# Designing a nanobody against a DUF4259 domain-containing protein

How can a binder cover an oily patch without burying the neighbouring charges unpartnered? That was the problem posed by this DUF4259 domain-containing protein from Gammaproteobacteria, whose largely helical site mixed aromatic and aliphatic side chains with acidic ones. Every structure and binding outcome described here was computed rather than measured.

Target sequence: MAMGTWSFGNFDNDDAADHIAEIGQQLIGQIKEIIANDSKLEPDEPESAIVLCNMEILCCLVDGIKTRDVFLPLGPLPTGDTVKQWKEKYLTIWDSYIDGLAPDKEYKQLRRQIISETFDRFLFLVSYRESA

Starting nanobody (VHH): QVQLQESGGGLVQPGGSLRLSCAASGFIDSIWGMRWYRQAPGEEREFVAFIFVLIGSTNYADSVKGRFTISRDNGKNTLYLQMNSLKPEDTAVYFCVALNLFSSDSWGQGTQVTVSS

A model of the two together, with the target as the first chain:
């Protein structure tokens, strides 16, 4: 087996590992940039959706792409404490603005649950990697 | 592989209490959350309660807040649902679900809860 290749899958080599790390860092970078700006987190701003989408995409990559390693090499991840702070900030802003959009009561409840779980899943992912 | 085994369902009078259990076995290290769902005949499945494994924070459907409590045994990988002040509209099959970081969710077989008036 050549250096930098360890199996037959598309992600079982160094070039693929570098590629997915760059993608991971772009997704994380967008989350960081958006969360740093409170006005971008208002529920009717498109950037607030990107934060949630990117966390879910990162989790889906870990679920869907199989390698010999347990984790894809996504590059440096935020700390668990950082993700907790992101969740608190996101939901504080969401809670303060959502009623101004006159949401259905069931929508508001279920949407908040999905948002909260999106952060919890990502928090678990970053914490799992730190403990491994 | 994670396997879930539910227990504790049954028949109870309105105003009564039940405690459902869900024992998880197998490799559970990648389970990030656990839930209870319920489904009455001819209806869609309804979210009941959620617990985040890492911190223990919880979330509940509005219809059960203040009456139901989700919890975990720290050392035994058992999920509980304490159901108090039961009403006929709580009658349903209750399902335990484990949410996995690396694979699809695991579901229990369901346990019947019947609240008769």
């Amino acid at each position: 087996m050549a250096m930098g290749t360890w199996s037959f899958g598309n992600f079982d080599n160094d070039d693929a590992a570098d590629h997915i790390a760059e993608i991971g860092q772009q997704l994380i970078g967008q989350i960081k940039e958006i969360i740093a700006n409170d006005s971008k987190l208002e529920p009717d701003e498109p950037e607030s959706a990107i934060v949630l989408c990117n966390m879910e995409i990162l989790c889906c990559l870990v679920d869907g792409i199989k390698t010999r390693d347990v984790f894809l090499p996504l590059g440096p991840l935020p700390t668990g404490d950082t993700v907790k702070q992101w969740k608190e900030k996101y939901l504080t802003i969401w809670d303060s603005y959502i009623d101004g959009l006159a949401p259905d009561k069931e929508y508001k409840q279920l949407r908040r649950q999905i948002i909260s779980e999106t952060f919890d899943r990502f928090l678990f992912l970053v914490s799992y990697r730190e403990s491994a | 592989q994670v396997q879930l085994q539910e227990s504790g369902g049954g028949l109870v009078q309105p105003g009564g209490s039940l405690r459902l259990s869900c024992a998880a076995s197998g490799f559970i290290d990648s389970i990030w959350g656990m839930r209870w769902y319920r489904q009455a005949p001819g209806e869609e499945r309804e979210f009941v309660a959620f617990i985040f494994v890492l911190i223990g924070s919880t979330n509940y459907a509005d219809s059960v807040k203040g009456r139901f409590t989700i919890s975990r045994d720290n050392g035994k990988n058992t999920l509980y649902l304490q159901m108090n002040s039961l009403k006929p509209e709580d009658t349903a099959v209750y399902f335990c679900v484990a949410l996995n970081l690396f694979s699809s969710d695991s579901w229990g077989q369901g346990t019947q809860v019947t609240v008769s008036s």

Residues were numbered sequentially along each chain, not by an antibody scheme. In the starting model, binder W32, F52, L54, L101 and F102 gathered around target L123, F124, L125 and Y128. Binder R35 formed a salt bridge with target E117, while framework residues F47 and D62 met target Q113 and Q109, respectively. Each step applied several swaps to the template, the best nanobody up to that point.

## Step 1: F52P, L54N and S103F

In CDR2, F52 lay against target D120, L123 and F124, and L54 against target L123. S103 in CDR3 made a backbone hydrogen bond to target D63.

The modelled interface deteriorated sharply, and the template was kept. No reliable pose emerged, plausibly because proline and asparagine stripped hydrophobic cover from the target helix.

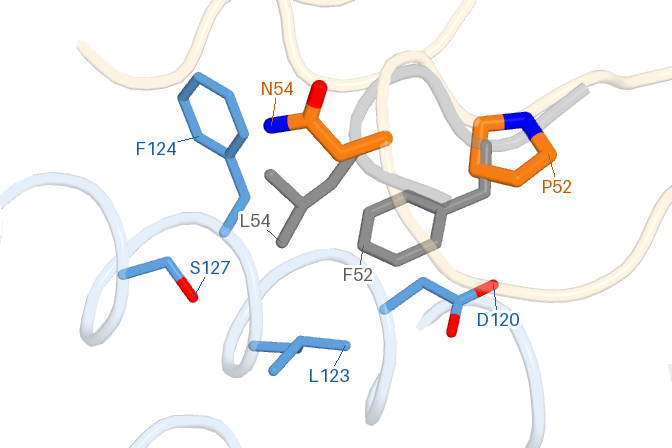
F52P and L54N near target D120, L123 and F124, with old side chains gray, new ones orange and target residues blue. Each close-up shows one of several predicted models, with close polar atoms joined by dashes; the text goes by what most predictions agree on, which may be fewer bonds.

## Step 2: S30L, V53T and N100V

S30 in CDR1 only grazed target F124 and Y128. Neither V53 in CDR2 nor N100 in CDR3 had a consistent target partner.

The swaps were predicted to be beneficial, and all three entered the template. L30 now rested on target Y128, while T53 and V100 brushed target F124 and D63, respectively. Binder L54 gained packing against target F124.

Backbone hydrogen bonds also shifted: binder F102 exchanged target K66 for D63, binder D62 gained one to target Q109, and binder S103 lost its bond to target D63. Leucine against an aromatic ring was a plausible source of the gain, though its effect was not isolated.

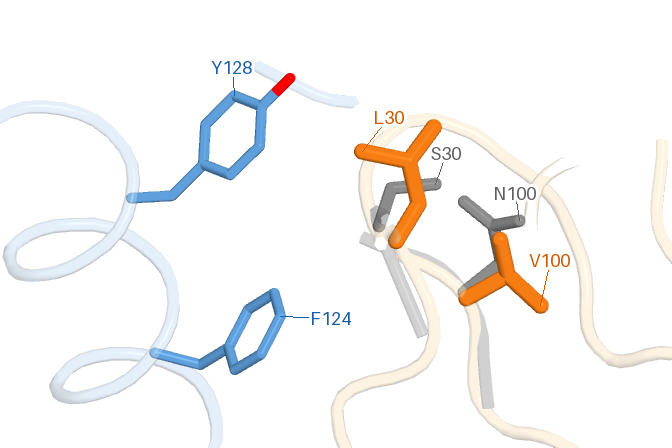
S30L and N100V with target F124 and Y128.

## Step 3: W32Q and L99P

W32 in CDR1 spread across target E117, D120, R121 and F124, whereas L99 in CDR3 just reached target E117.

This pair was predicted to be highly deleterious and left the nanobody without a dependable placement. Glutamine probably could not replace the broad indole surface, and proline may have distorted CDR3.

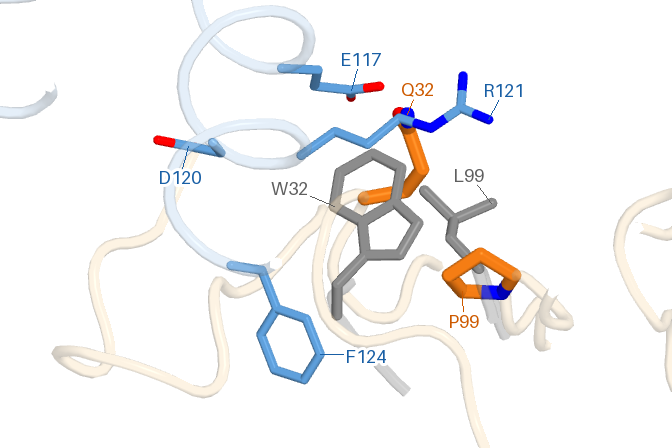
W32Q and L99P, laid onto the template's pose, near target E117, D120, R121 and F124.

## Step 4: T53P, I55F and L99S

All three old residues made only glancing contacts: T53 with target F124, I55 in CDR2 with target K84 and L123, and L99 with target E117.

The swaps were predicted to diminish binding greatly, and no trustworthy complex resulted. With so little direct contact to lose, the cause may have been a CDR2 reshaped by proline or crowded by phenylalanine.

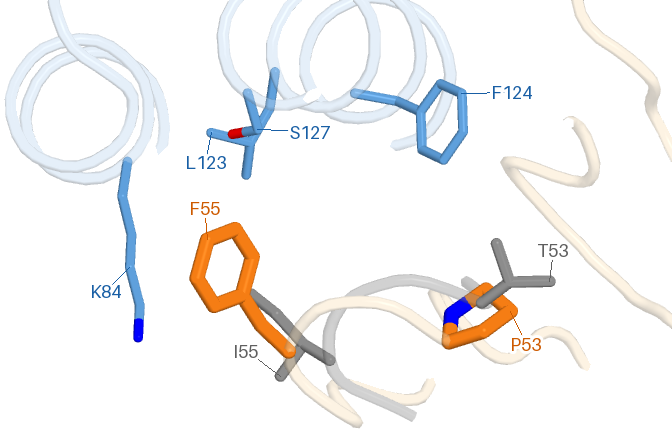
I55F and T53P near target K84, L123, F124 and S127.

## Step 5: D29P and N59D

D29 in CDR1 skimmed target F124. N59 in CDR2 lay against target Q113 and hydrogen-bonded to it.

The modelled interface deteriorated severely, leaving the pose uncertain. Aspartate lacks asparagine's side-chain hydrogen bond donor and would bring negative charge toward an acidic helix. Either could have hurt, as could proline's constraint on CDR1.

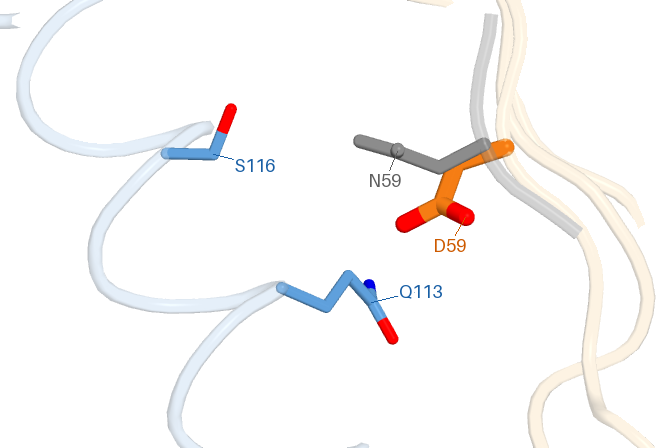
N59D beside target Q113 and S116.

## Step 6: W32V and F52W

Both old aromatics touched target D120 and F124. W32 also reached target E117 and R121, and F52 reached target L123.

Shrinking one while enlarging the other was predicted to be very harmful. No new contacts could be assigned with confidence. Presumably, extra bulk in CDR2 could not fill the space vacated in CDR1.

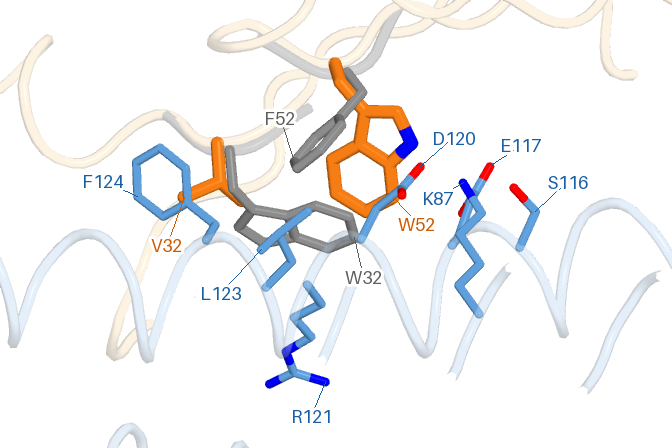
F52W and W32V, laid onto the template's pose, near target E117, D120, R121, L123 and F124.

## Step 7: W32D and L101F

W32 covered target E117, D120, R121 and F124, while L101 in CDR3 nestled among target F124, L125 and Y128.

Predicted binding diminished steeply, with no credible pose. Aspartate may have been repelled by the two target carboxylates, and a rigid ring may have fitted poorly in leucine's place.

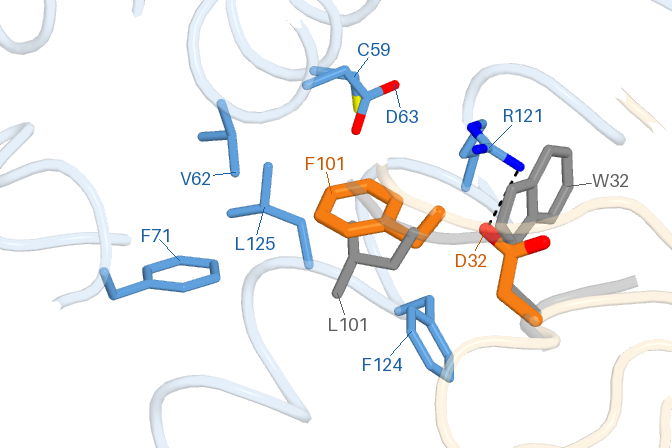
L101F and W32D with target D63, R121, F124 and L125.

## Step 8: D29V and L101F

Here the swap of L101, which contacted target F124, L125 and Y128, was paired with one at D29, on the fringe of target F124.

The combination was predicted to be strongly deleterious, and the binding mode was unresolved. Two poor results sharing L101F cast suspicion on that swap, although its partner could have been responsible each time.

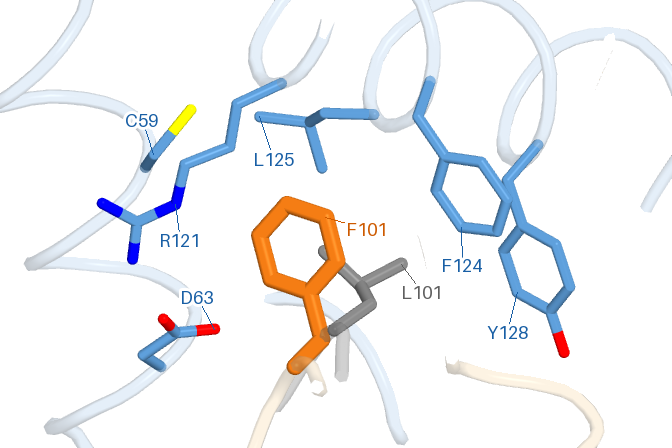
L101F among target R121, F124, L125 and Y128.

## Step 9: L30M, I31Y and F50R

In CDR1, L30 leaned on target Y128 and I31 lightly touched target F124. F50 in CDR2 sat against target E117.

The modelled interface deteriorated drastically, and no convincing arrangement was found. Arginine might seem a natural partner for target E117, but binder R35 already filled that role. A second cation may have crowded it, or the CDR1 swaps may have disturbed their loop.

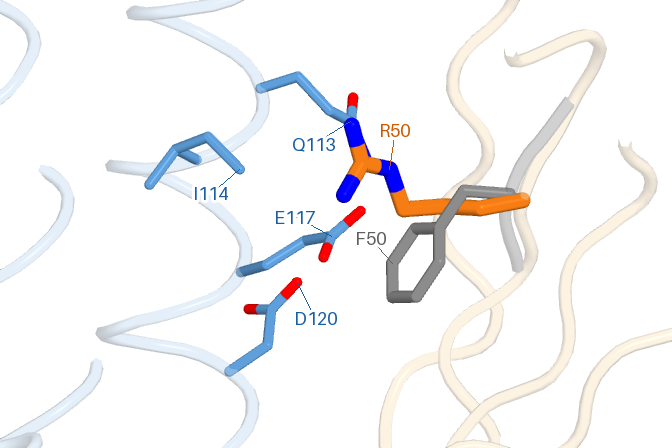
F50R, laid onto the template's pose, near target Q113, I114, E117 and D120.

## Step 10: D29E, L30I and F52L

D29 brushed target F124, L30 lay on target Y128, and F52 spanned target D120, L123 and F124.

Although chemically conservative, the swaps were predicted to be very harmful. The pose was too uncertain to interpret, but leucine plausibly lacked the reach and flat face of the phenylalanine it replaced.

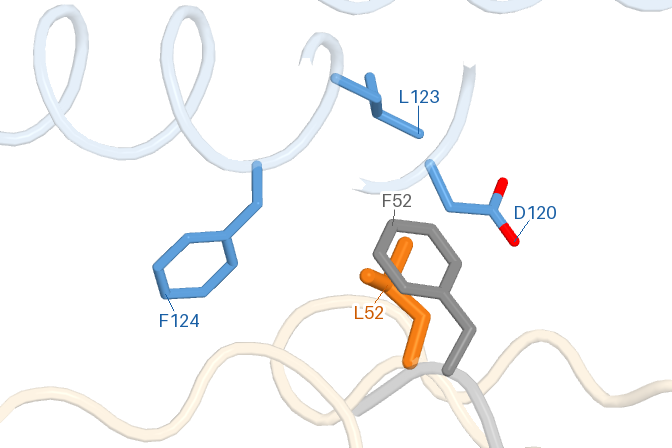
F52L beside target D120, L123 and F124.

## Step 11: I28T and I55D

I28 in CDR1 had no lasting contact with the target, and I55 only grazed target K84 and L123.

The pair was predicted to boost binding, and both swaps joined the template. Neither new residue steadily touched the target, while binder W32 lost its packing against target E117 and binder L54 lost its packing against target F124. The contacts did not explain the gain.

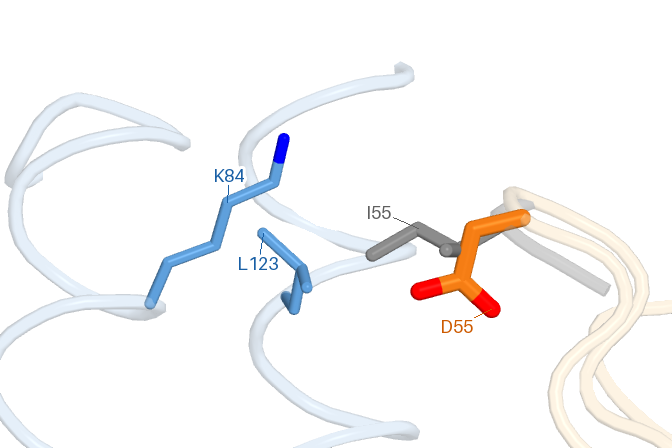
I55D with target K84 and L123.

## Step 12: D29F and L30F

D29 still made marginal contact with target F124, and L30 rested against target Y128.

The two phenylalanines were predicted to diminish binding greatly. Both settled on target Y128 and binder W32 regained target E117, but binder L101 lost its contact with target Y128. The new rings may have competed with CDR3 for the same tyrosine.

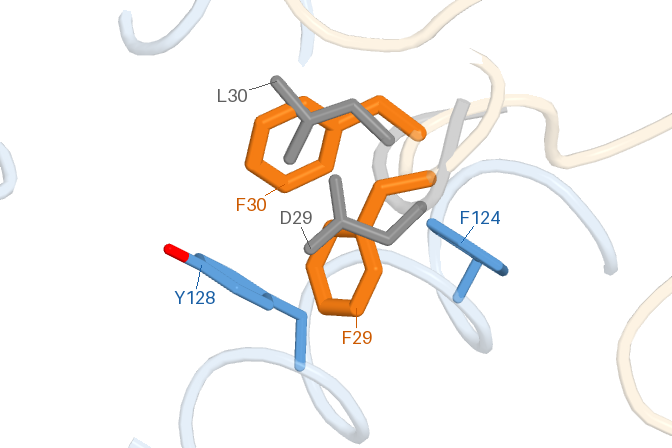
L30F and D29F near target F124 and Y128.

## Step 13: L54Y and L101Y

L54 lay against target L123, and L101 against target F124, L125 and Y128.

The modelled interface deteriorated, though less than in the preceding step. Y54 kept target L123 and added S127. Y101 contacted target C59, D63, R121 and F124 and hydrogen-bonded to the target R121 backbone, but no longer packed against target L125 or Y128. Binder F102 gained packing against target D63 and lost Y128, while binder W32 regained target E117. The added contacts apparently did not repay CDR3's loss of target Y128.

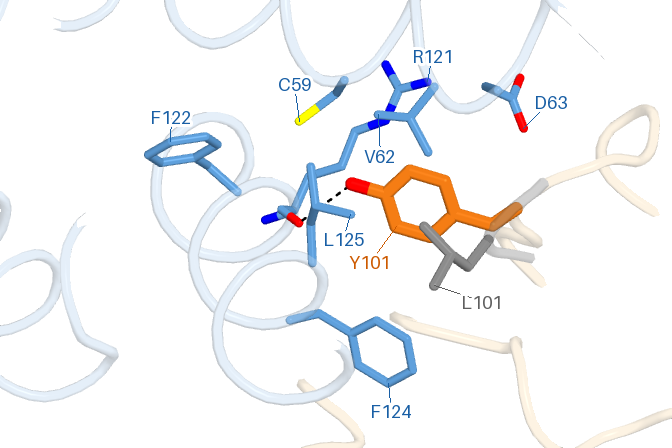
L101Y among target C59, D63, R121, F124 and L125.

## Step 14: F52L and F102W

F52 covered target D120, L123 and F124. F102 in CDR3 sat among target V62, V70, F71 and Y128, with backbone hydrogen bonds to target D63 and K66.

These swaps were predicted to be highly deleterious. W102 retained the packing partners, added packing against target D63 and a hydrogen bond to the target V62 backbone, and lost the bond to target K66. Binder W32 again reached target E117. L52, however, held only target D120. Its loss of target L123 and F124 was the likelier cause, consistent with step 10, although F52L was never tested alone.

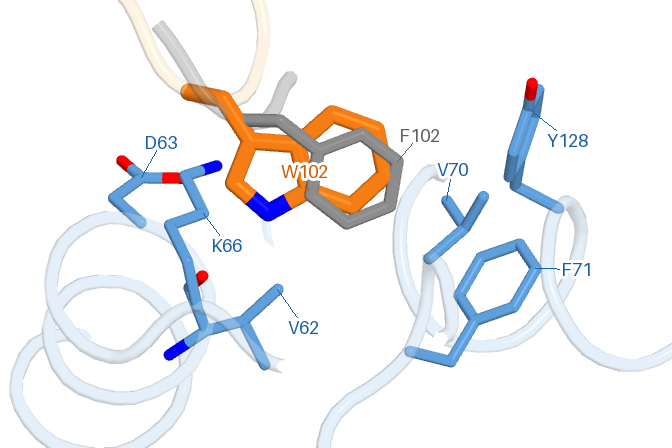
F102W among target V62, D63, K66, V70, F71 and Y128.

## Step 15: F50Y and L99S

F50 pressed against target E117, while L99 by now had no stable target contact.

The modelled interface improved, and both swaps were carried forward. Y50 kept target E117, added packing against target Q113 and hydrogen-bonded to target D120, whereas S99 found no steady partner. Tyrosine probably helped by preserving the ring while offering a hydroxyl to a carboxylate, though an indirect contribution from serine remained possible.

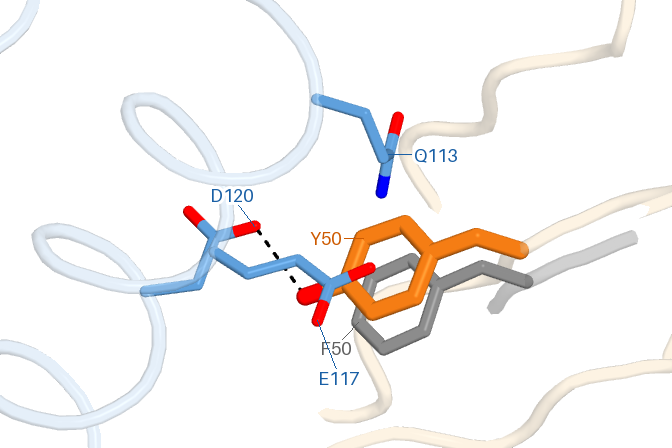
F50Y beside target Q113, E117 and D120.

## The resulting design

The best design came from step 15 and carried I28T, S30L, F50Y, V53T, I55D, L99S and N100V. Its modelled interface improved greatly over the start and was predicted with confidence.

Final sequence: QVQLQESGGGLVQPGGSLRLSCAASGFTDLIWGMRWYRQAPGEEREFVAYIFTLDGSTNYADSVKGRFTISRDNGKNTLYLQMNSLKPEDTAVYFCVASVLFSSDSWGQGTQVTVSS

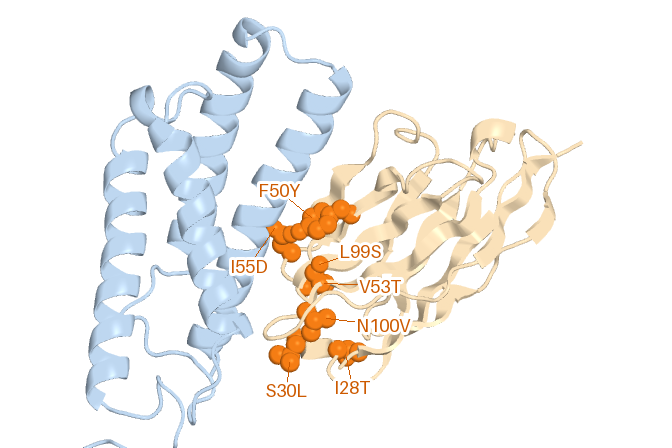
The whole final complex, with the target pale blue, the binder pale orange and side chains that differ from the start as orange spheres.

## What this target wanted from a binder

Over the oily patch, the predictions favored closely fitted hydrophobic side chains. Binder W32 and F52 supplied aromatic rings against target F124, and binder L54 covered target L123. Binder L30, L101 and F102 set two leucines and a ring around target Y128, with that ring also reaching target V62, V70 and F71.

Along the polar stretch, they favored matched partners: cationic R35 for target E117, the Y50 hydroxyl for target D120, and the N59 amide for target Q113. Framework F47 and D62 added packing against target Q113 and Q109. Polar residues were accommodated at binder positions 28, 55 and 99, which ended without steady target contacts.

The predictions disfavored combinations that shrank binder W32, replaced F52, enlarged L101 to an aromatic, crowded CDR1 with rings, put charge at positions 50 or 59, or introduced proline into the CDRs. Because the swaps always came in groups, each of these warnings remained an inference.